# Nanobody substitutions against a cupin type-2 domain-containing protein

Target, a cupin type-2 domain-containing protein from a Gammaproteobacteria bacterium: MGWGYELIWASNEKYCGKIMVFTKKGAKFSMHFHKDKDETWFVNNGVFKLNWIDTKDATLYSQELKEGDSWHNPPCQPHQLVCMSNSGSVSEVSTPDHSDDNYRIVKGDSQKDSKNNPEKK

Starting nanobody and first baseline, numbered sequentially along the chain: QVQLAESGGGLVQAGGSLRLSCAASGRGSYPIVMGWFRQAPGKERDFVAGIFVVADFTYYADSVKGRFTITRDNYKNTLYLQMDSLKPEDTAVYYCKGLLVDRDTDSYDDVWGQGTLVTVSS

Here is the predicted structure of the unmutated complex.
Amino acid sequence: MGWGYELIWASNEKYCGKIMVFTKKGAKFSMHFHKDKDETWFVNNGVFKLNWIDTKDATLYSQELKEGDSWHNPPCQPHQLVCMSNSGSVSEVSTPDHSDDNYRIVKGDSQKDSKNNPEKK
Amino acid sequence: QVQLAESGGGLVQAGGSLRLSCAASGRGSYPIVMGWFRQAPGKERDFVAGIFVVADFTYYADSVKGRFTITRDNYKNTLYLQMDSLKPEDTAVYYCKGLLVDRDTDSYDDVWGQGTLVTVSS
Repeated sequence: MGWGYELIWASNEKYCGKIMVFTKKGAKFSMHFHKDKDETWFVNNGVFKLNWIDTKDATLYSQELKEGDSWHNPPCQPHQLVCMSNSGSVSEVSTPDHSDDNYRIVKGDSQKDSKNNPEKK
Repeated sequence: QVQLAESGGGLVQAGGSLRLSCAASGRGSYPIVMGWFRQAPGKERDFVAGIFVVADFTYYADSVKGRFTITRDNYKNTLYLQMDSLKPEDTAVYYCKGLLVDRDTDSYDDVWGQGTLVTVSS
């Protein structure tokens, strides 16, 4: 991926666990949401800017997440991480992960190079 | 810059229907979330209904579920709110809001319409 990579360490019909690794300052995945997936992040290391949209006021919010912070992304809440440190990683636990449950609304680094990769974060 | 303009408000009897329109005009940005909000006299502005534009996914405040329907016409760049089974408590100024992204800079922008008055009489 353009922003880094994911390590999926658990995946079954009930839950998914993964680690997202950001490899450079400014690395970001797309602003996206999940229709069904319910997920929580834990920042392992690094400093991140979280961008998220509260759909009940249709407003963008931003805040810092750093080592030891957690963040809950409920279904239908758009979210994006931007790595503000030289590198960083975030653990994610969630309900099952399905590739057709990713709805990109603003491009991330994976989309900057090509228009033929619509499903990448 | 994109501008939003509401229309379709008016006076209607309880149990009646109205359809509000929100026309988008301007260039350079595209909507990612749009919604209807309302403000009754002396009250805070409340969420009514919303749509994720890309996914065409709609969601509603509990107070309007089953009575109101949000839709969007991509051709006309127009957002609609069909309001059925109207009650006096639905009386408010109704506002359209969009969260947009600039195509060139990927910057976010909030855009509100001017509002349209809906009055529901008993």

All structures and binding effects described here are computed, not measured, and may be mistaken.

## Trial 1: D106H

D106, in the binder's CDR3, makes no persistent contact with the target. Replacing it with histidine leaves predicted binding essentially unchanged, and the baseline stands. H106 also fails to engage the target, which probably explains why losing the negative charge matters little.

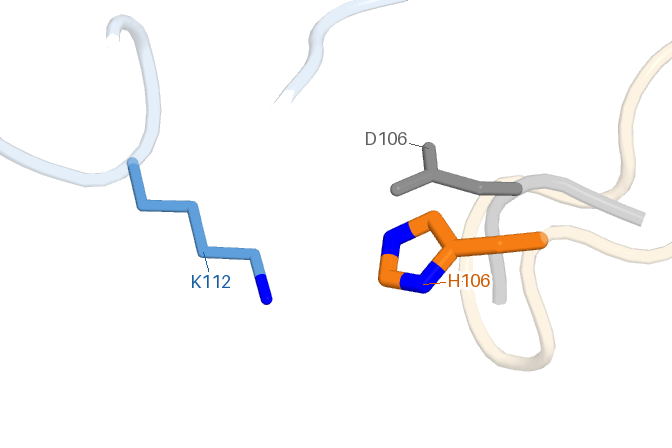
D106H near target K112, with the old side chain in gray, the new one in orange and target residues in blue. Throughout, dashed lines are the polar contacts of just the one model drawn; the discussion ignores those that don't recur across predictions.

## Trial 2: V33A

V33, in CDR1, rests against I53 and A58 of the target. The alanine variant is a better predicted binder and becomes the baseline. A33 touches target T55 and A58, while binder I32 takes up the contact with I53. Binder Y59 now hydrogen-bonds to the side chain of target T55 and reaches K56, although some contacts elsewhere lapse. The smaller residue may let its neighbors settle closer to the target.

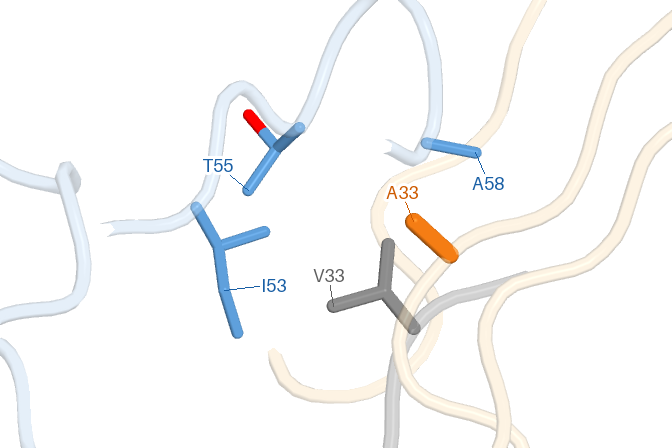
V33A with target I53, T55 and A58.

## Trial 3: L99N and V101M

Both substitutions lie in CDR3, where L99 covers target I53, A58, T59 and L60, and V101 meets target V106. The pair is predicted to weaken binding greatly and is discarded. M101 still reaches V106, but N99 trades the leucine's packing for a hydrogen bond to the A58 backbone, and the binder moves. A polar amide probably suits this largely nonpolar patch poorly, though the methionine may also contribute.

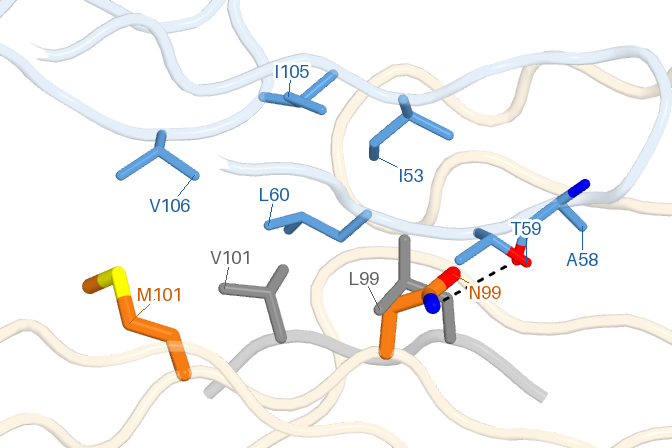
L99N and V101M with target I53, A58, T59, L60, I105 and V106.

## Trial 4: F52L

The ring of F52, in CDR2, lies against target F33, T55 and P78. Leucine here gives a large predicted loss, so the baseline is retained. L52 keeps F33 and P78 but exchanges T55 for I53, and the binder shifts, separating its A33 from target T55 and A58. Hydrophobicity alone seems insufficient, perhaps because a flat ring fits better against phenylalanine and proline.

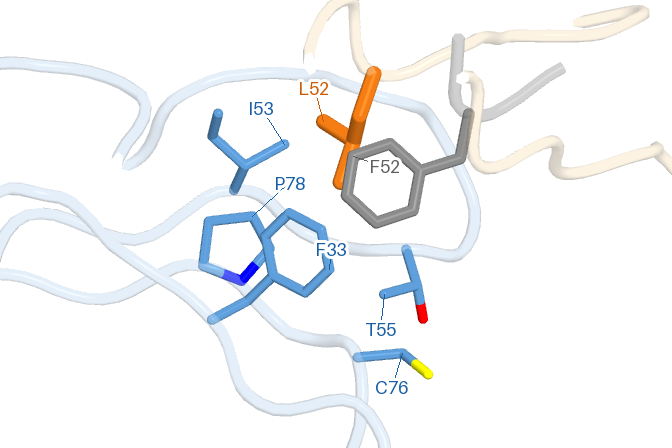
F52L with target F33, I53, T55, C76 and P78.

## Trial 5: F52A and L99F

This trial removes the F52 ring from beside target F33, T55 and P78, and enlarges L99, which spans target I53 and A58 through L60. The variant is a far poorer predicted binder and is not kept. In an altered pose, F99 retains the leucine's partners, whereas A52 reaches only T55. The missing ring is a likely cause, but the two effects are not separated.

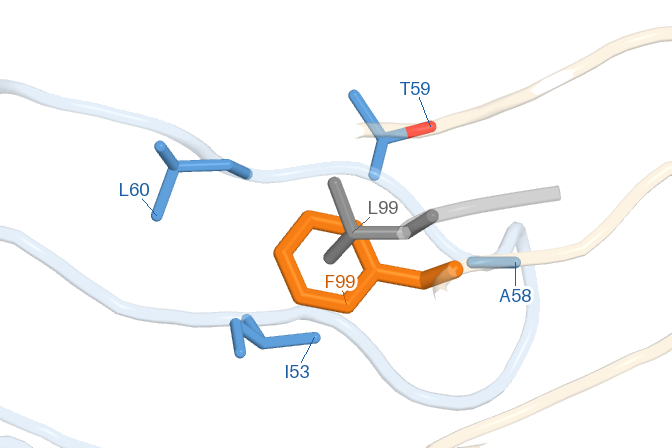
L99F with target I53, A58, T59 and L60.

## Trial 6: F52R and L99F

Arginine replaces binder F52, the partner of target F33, T55 and P78, while phenylalanine again replaces L99 over target I53 and A58 through L60. The predicted effect is strongly negative, and the baseline holds. The complex cannot be modelled reliably, so no new contacts can be assigned. A charged chain may be unsuited to the mostly nonpolar site of F52.

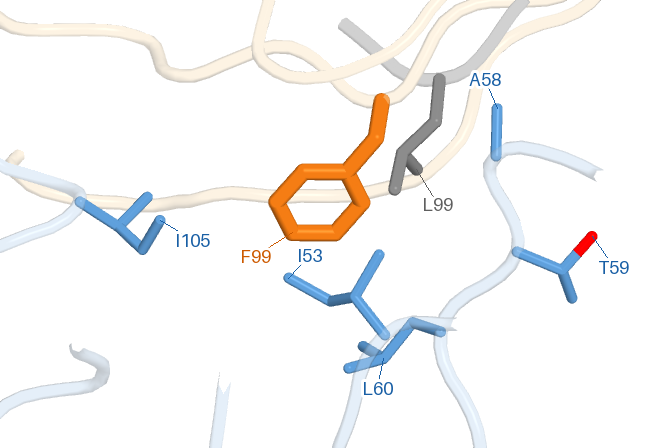
L99F with target I53, A58, T59, L60 and I105.

## Trial 7: G50R

G50, in CDR2, has no side chain and no lasting target contact. With arginine in its place, the nanobody is expected to be a much weaker binder, and glycine stays. R50 only grazes target T55, D57 and C76, while the binder is displaced and both its A33 and F52 lose T55. There appears to be too little room for a long side chain.

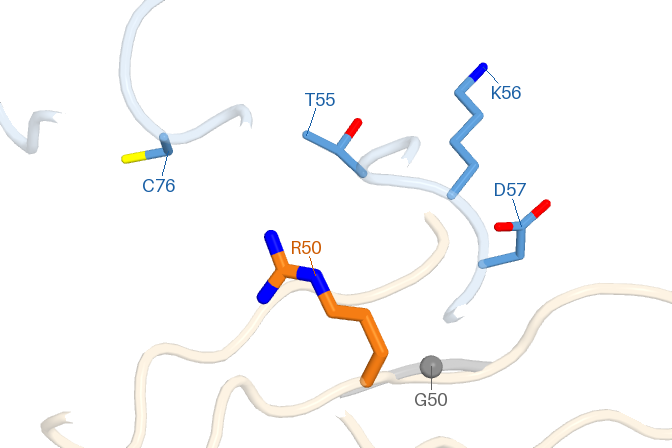
G50R with target T55, K56, D57 and C76.

## Trial 8: F52N and F57V

In CDR2, F52 contacts target F33, T55 and P78, and F57 contacts target C76. Exchanging them for asparagine and valine brings a large predicted loss, leaving the baseline in place. N52 hydrogen-bonds to T55 but gives up F33 and P78, and V57 has no stable partner. The polar bond apparently cannot replace the lost packing, although neither substitution is tested alone.

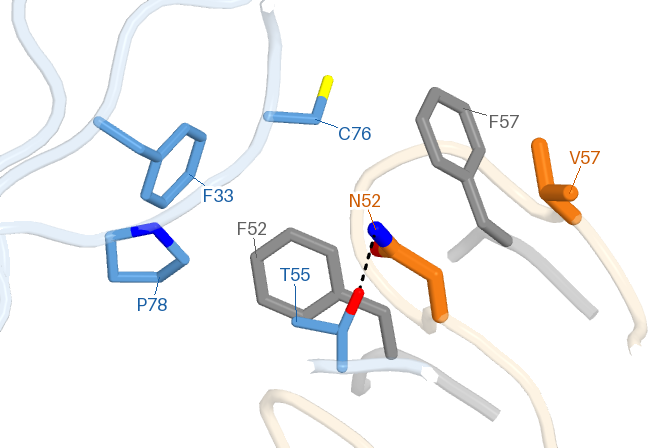
F52N and F57V with target F33, T55, C76 and P78.

## Trial 9: Y59F

Binder Y59, in CDR2, hydrogen-bonds to target T55 and lies against T55 and K56. Removing its hydroxyl is predicted to weaken binding, and tyrosine is retained. F59 touches T55 and A58 without the hydrogen bond, and the binder repositions so that its A33 loses both partners. The hydroxyl probably helps fix the binder's orientation on the T55 loop.

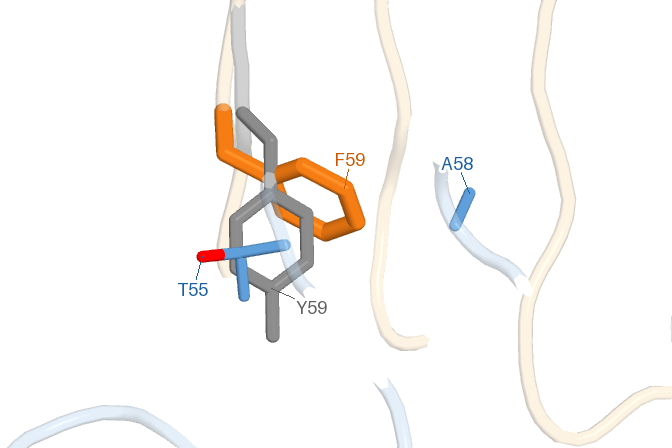
Y59F with target T55 and A58, showing the old binder superimposed on the new pose.

## Trial 10: F52Y and R103Y

Tyrosine replaces both F52, which sits against target F33, T55 and P78, and the CDR3 residue R103, which has no regular partner. The result is a far poorer predicted binder and is set aside.

Y52 keeps the original contacts, adds target I105 and hydrogen-bonds to the C76 backbone. Binder Y103 meets target V106 and K112 and bonds to the K107 backbone. These additions do not explain the loss. The accompanying change of pose might, since it detaches binder I32 from I53 and binder A33 from T55 and A58.

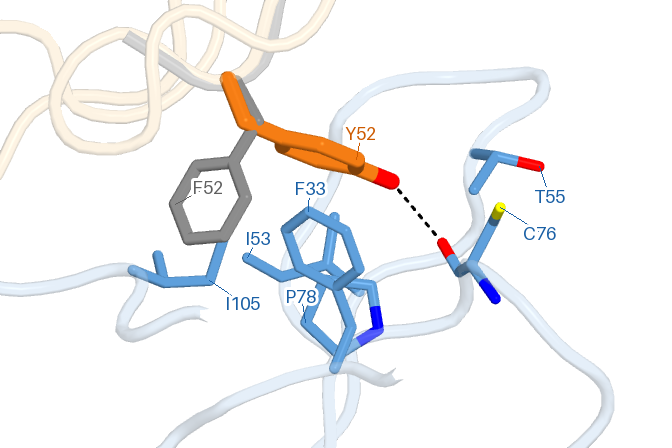
F52Y with target F33, I53, T55, C76, P78 and I105, showing the old binder overlaid on the new pose.

## Trial 11: F52I

Isoleucine alone replaces binder F52 at its site beside target F33, T55 and P78. The predicted effect is strongly negative, so phenylalanine remains. I52 leaves all of those partners for I53 and I105, and the reoriented binder loses the hydrogen bond from its Y59 to T55. As with leucine, a branched aliphatic chain seems unable to reproduce the ring's fit.

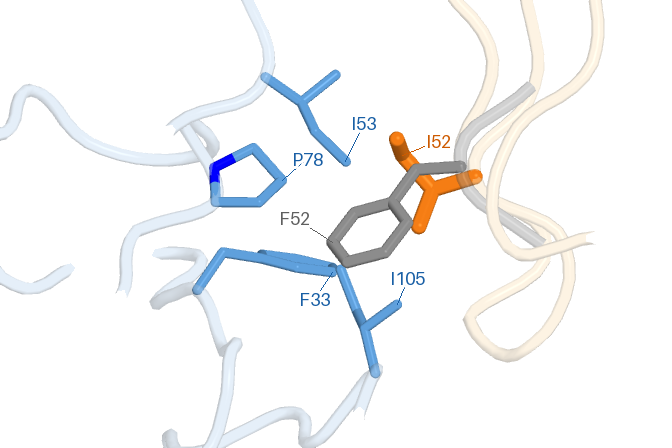
F52I with target F33, I53, P78 and I105, showing the old binder aligned to the new pose.

## Trial 12: A33Y and Y108I

Binder A33 touches target T55 and A58, and Y108, in CDR3, leans on target L60. The double variant is expected to be a weaker binder and is not carried forward. I108 preserves the L60 contact, but binder Y33 keeps only A58, and Y59 loses its hydrogen bond as the binder moves. Crowding at position 33 would agree with the earlier preference for alanine over valine, though Y108I may share responsibility.

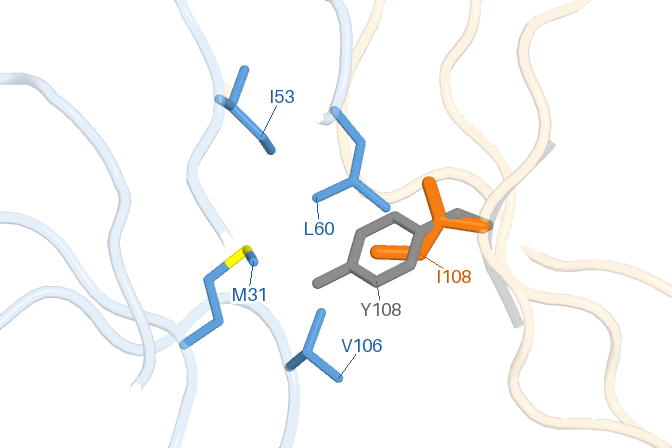
Y108I with target M31, I53, L60 and V106.

## Trial 13: R103N

Binder R103 forms no sustained contact with the target. Asparagine in its place is about equally good as a predicted binder, and the baseline is unchanged. N103 is likewise unengaged, suggesting that the arginine's charge contributes little.

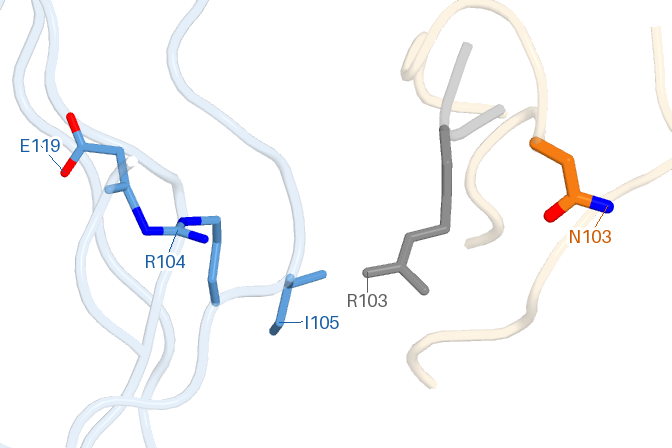
R103N near target R104, I105 and E119.

## Trial 14: F52Y and Y59K

These substitutions alter binder F52, which contacts target F33, T55 and P78, and binder Y59, which bonds to T55 and touches K56. Together they are predicted to weaken binding sharply and are dropped. No dependable pose emerges, so contacts offer no explanation. Disturbing both aromatic partners of T55 at once is a plausible cause.

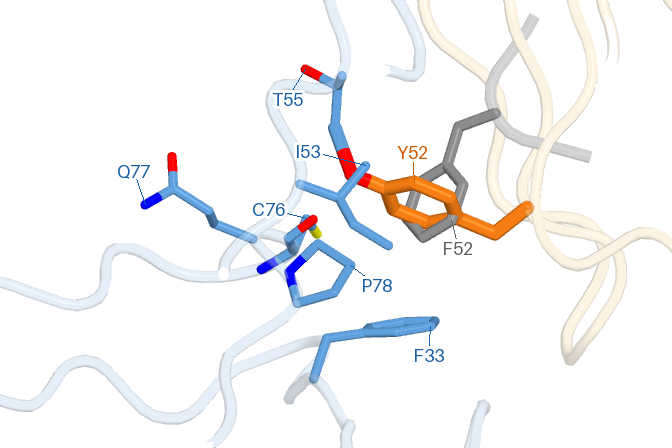
F52Y with target F33, I53, T55, C76, Q77 and P78.

## Trial 15: V54M

V54, in CDR2, sits against target F33. Methionine produces no clear predicted gain or loss, and valine stays in the baseline. M54 keeps F33 and extends to target I105 and P118, while binder V101 loses target V106. The added and lost packing may roughly cancel.

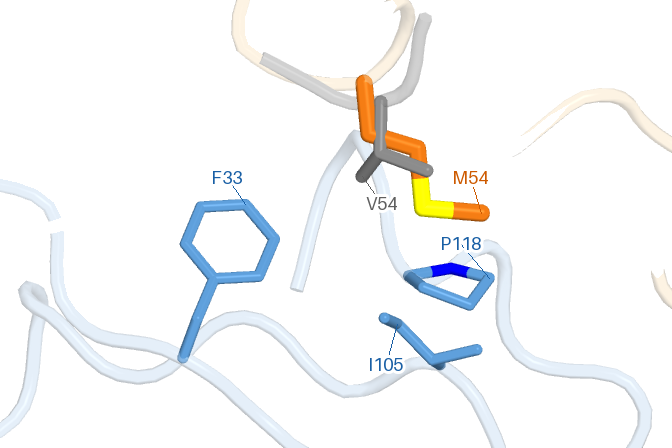
V54M with target F33, I105 and P118.

## Trial 16: Y30R and D106E

Y30, in CDR1, has no consistent target contact, and binder D106 only brushes target V106. The predicted effect of the pair is positive, and both substitutions enter the baseline. R30 hydrogen-bonds to the backbone of target I105, and E106 lies against target V106 and K107. Glutamate's extra reach may help where histidine did not, and its charge complements the lysine, but either substitution could account for the gain.

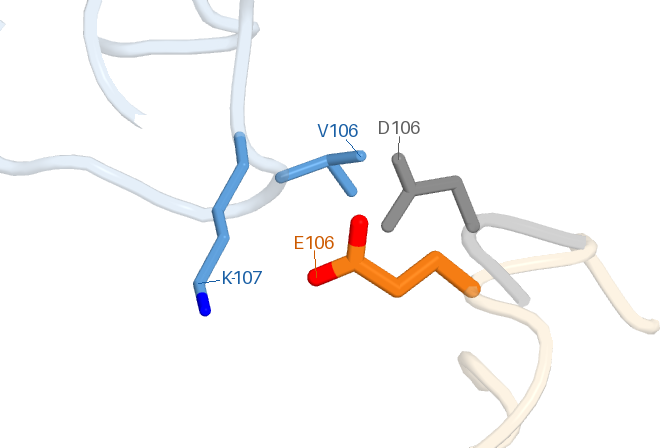
D106E with target V106 and K107.

## Trial 17: F57V and D110H

Binder F57 contacts target C76, while D110, in CDR3, skims target A58, T59 and L60. The variant is expected to be a stronger binder and becomes the baseline.

H110 rests against T59 and L60 and hydrogen-bonds to the L60 backbone, whereas V57 only grazes C76. Binder K97 gains target A58, and L99 loses L60. Histidine probably suits this strand better than a carboxylate, though its effect is not isolated. That F57V is tolerated here points to F52N as the likelier problem in trial 8.

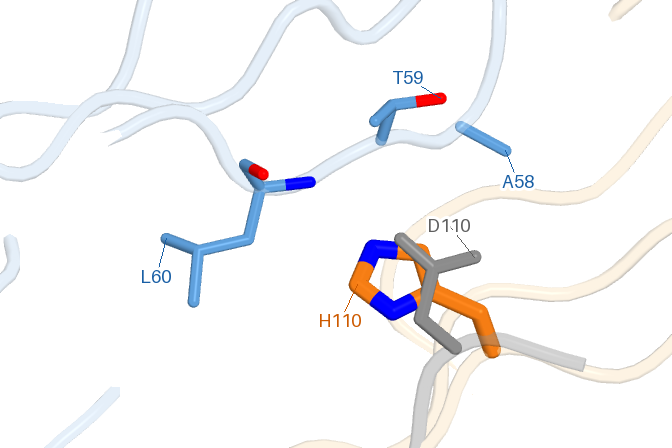
D110H with target A58, T59 and L60.

## Final design and target preferences

The best design carries Y30R, V33A, F57V, D106E and D110H. It is a far better predicted binder than the starting nanobody, and its interface is modelled with confidence.

Final sequence: QVQLAESGGGLVQAGGSLRLSCAASGRGSRPIAMGWFRQAPGKERDFVAGIFVVADVTYYADSVKGRFTITRDNYKNTLYLQMDSLKPEDTAVYYCKGLLVDRDTESYDHVWGQGTLVTVSS

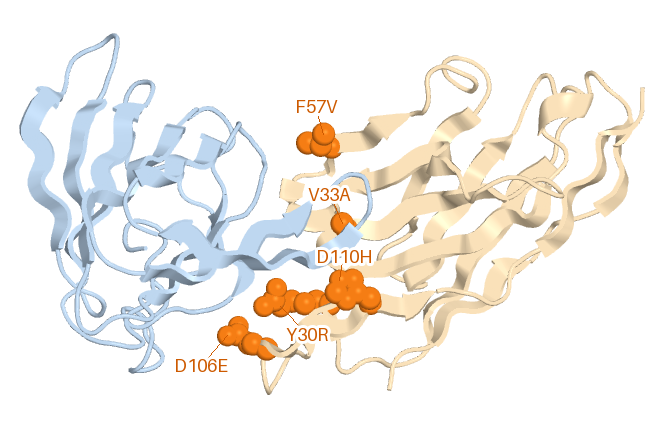
The final complex, with the target in pale blue, the binder in pale orange and side chains that differ from the start as orange spheres.

The predictions favor phenylalanine at binder position 52, against target F33, T55, C76, P78 and I105. Every variant that replaces it is a much poorer predicted binder, although only leucine and isoleucine are tested alone. Around target T55, the preference is for a hydrogen-bonding tyrosine at binder position 59, a small alanine at 33 and glycine rather than arginine at 50.

Along the target strand from A58 to L60 and the adjacent I53, the favored design combines nonpolar packing from binder I32, L99 and Y108 with hydrogen bonds from binder K97 and H110. Near target I105 to K107, it uses binder R30 for a backbone hydrogen bond and E106 for its reach, with support only as a pair. Binder positions 54, 57 and 103 appear to tolerate some change.

The predictions argue against bulk at positions 33 and 50, losing the hydroxyl at 59 and, less certainly, a polar residue at 99. Added contacts bring no predicted benefit in these trials when they come with a displaced binder and loosened contacts around target I53, T55 and A58.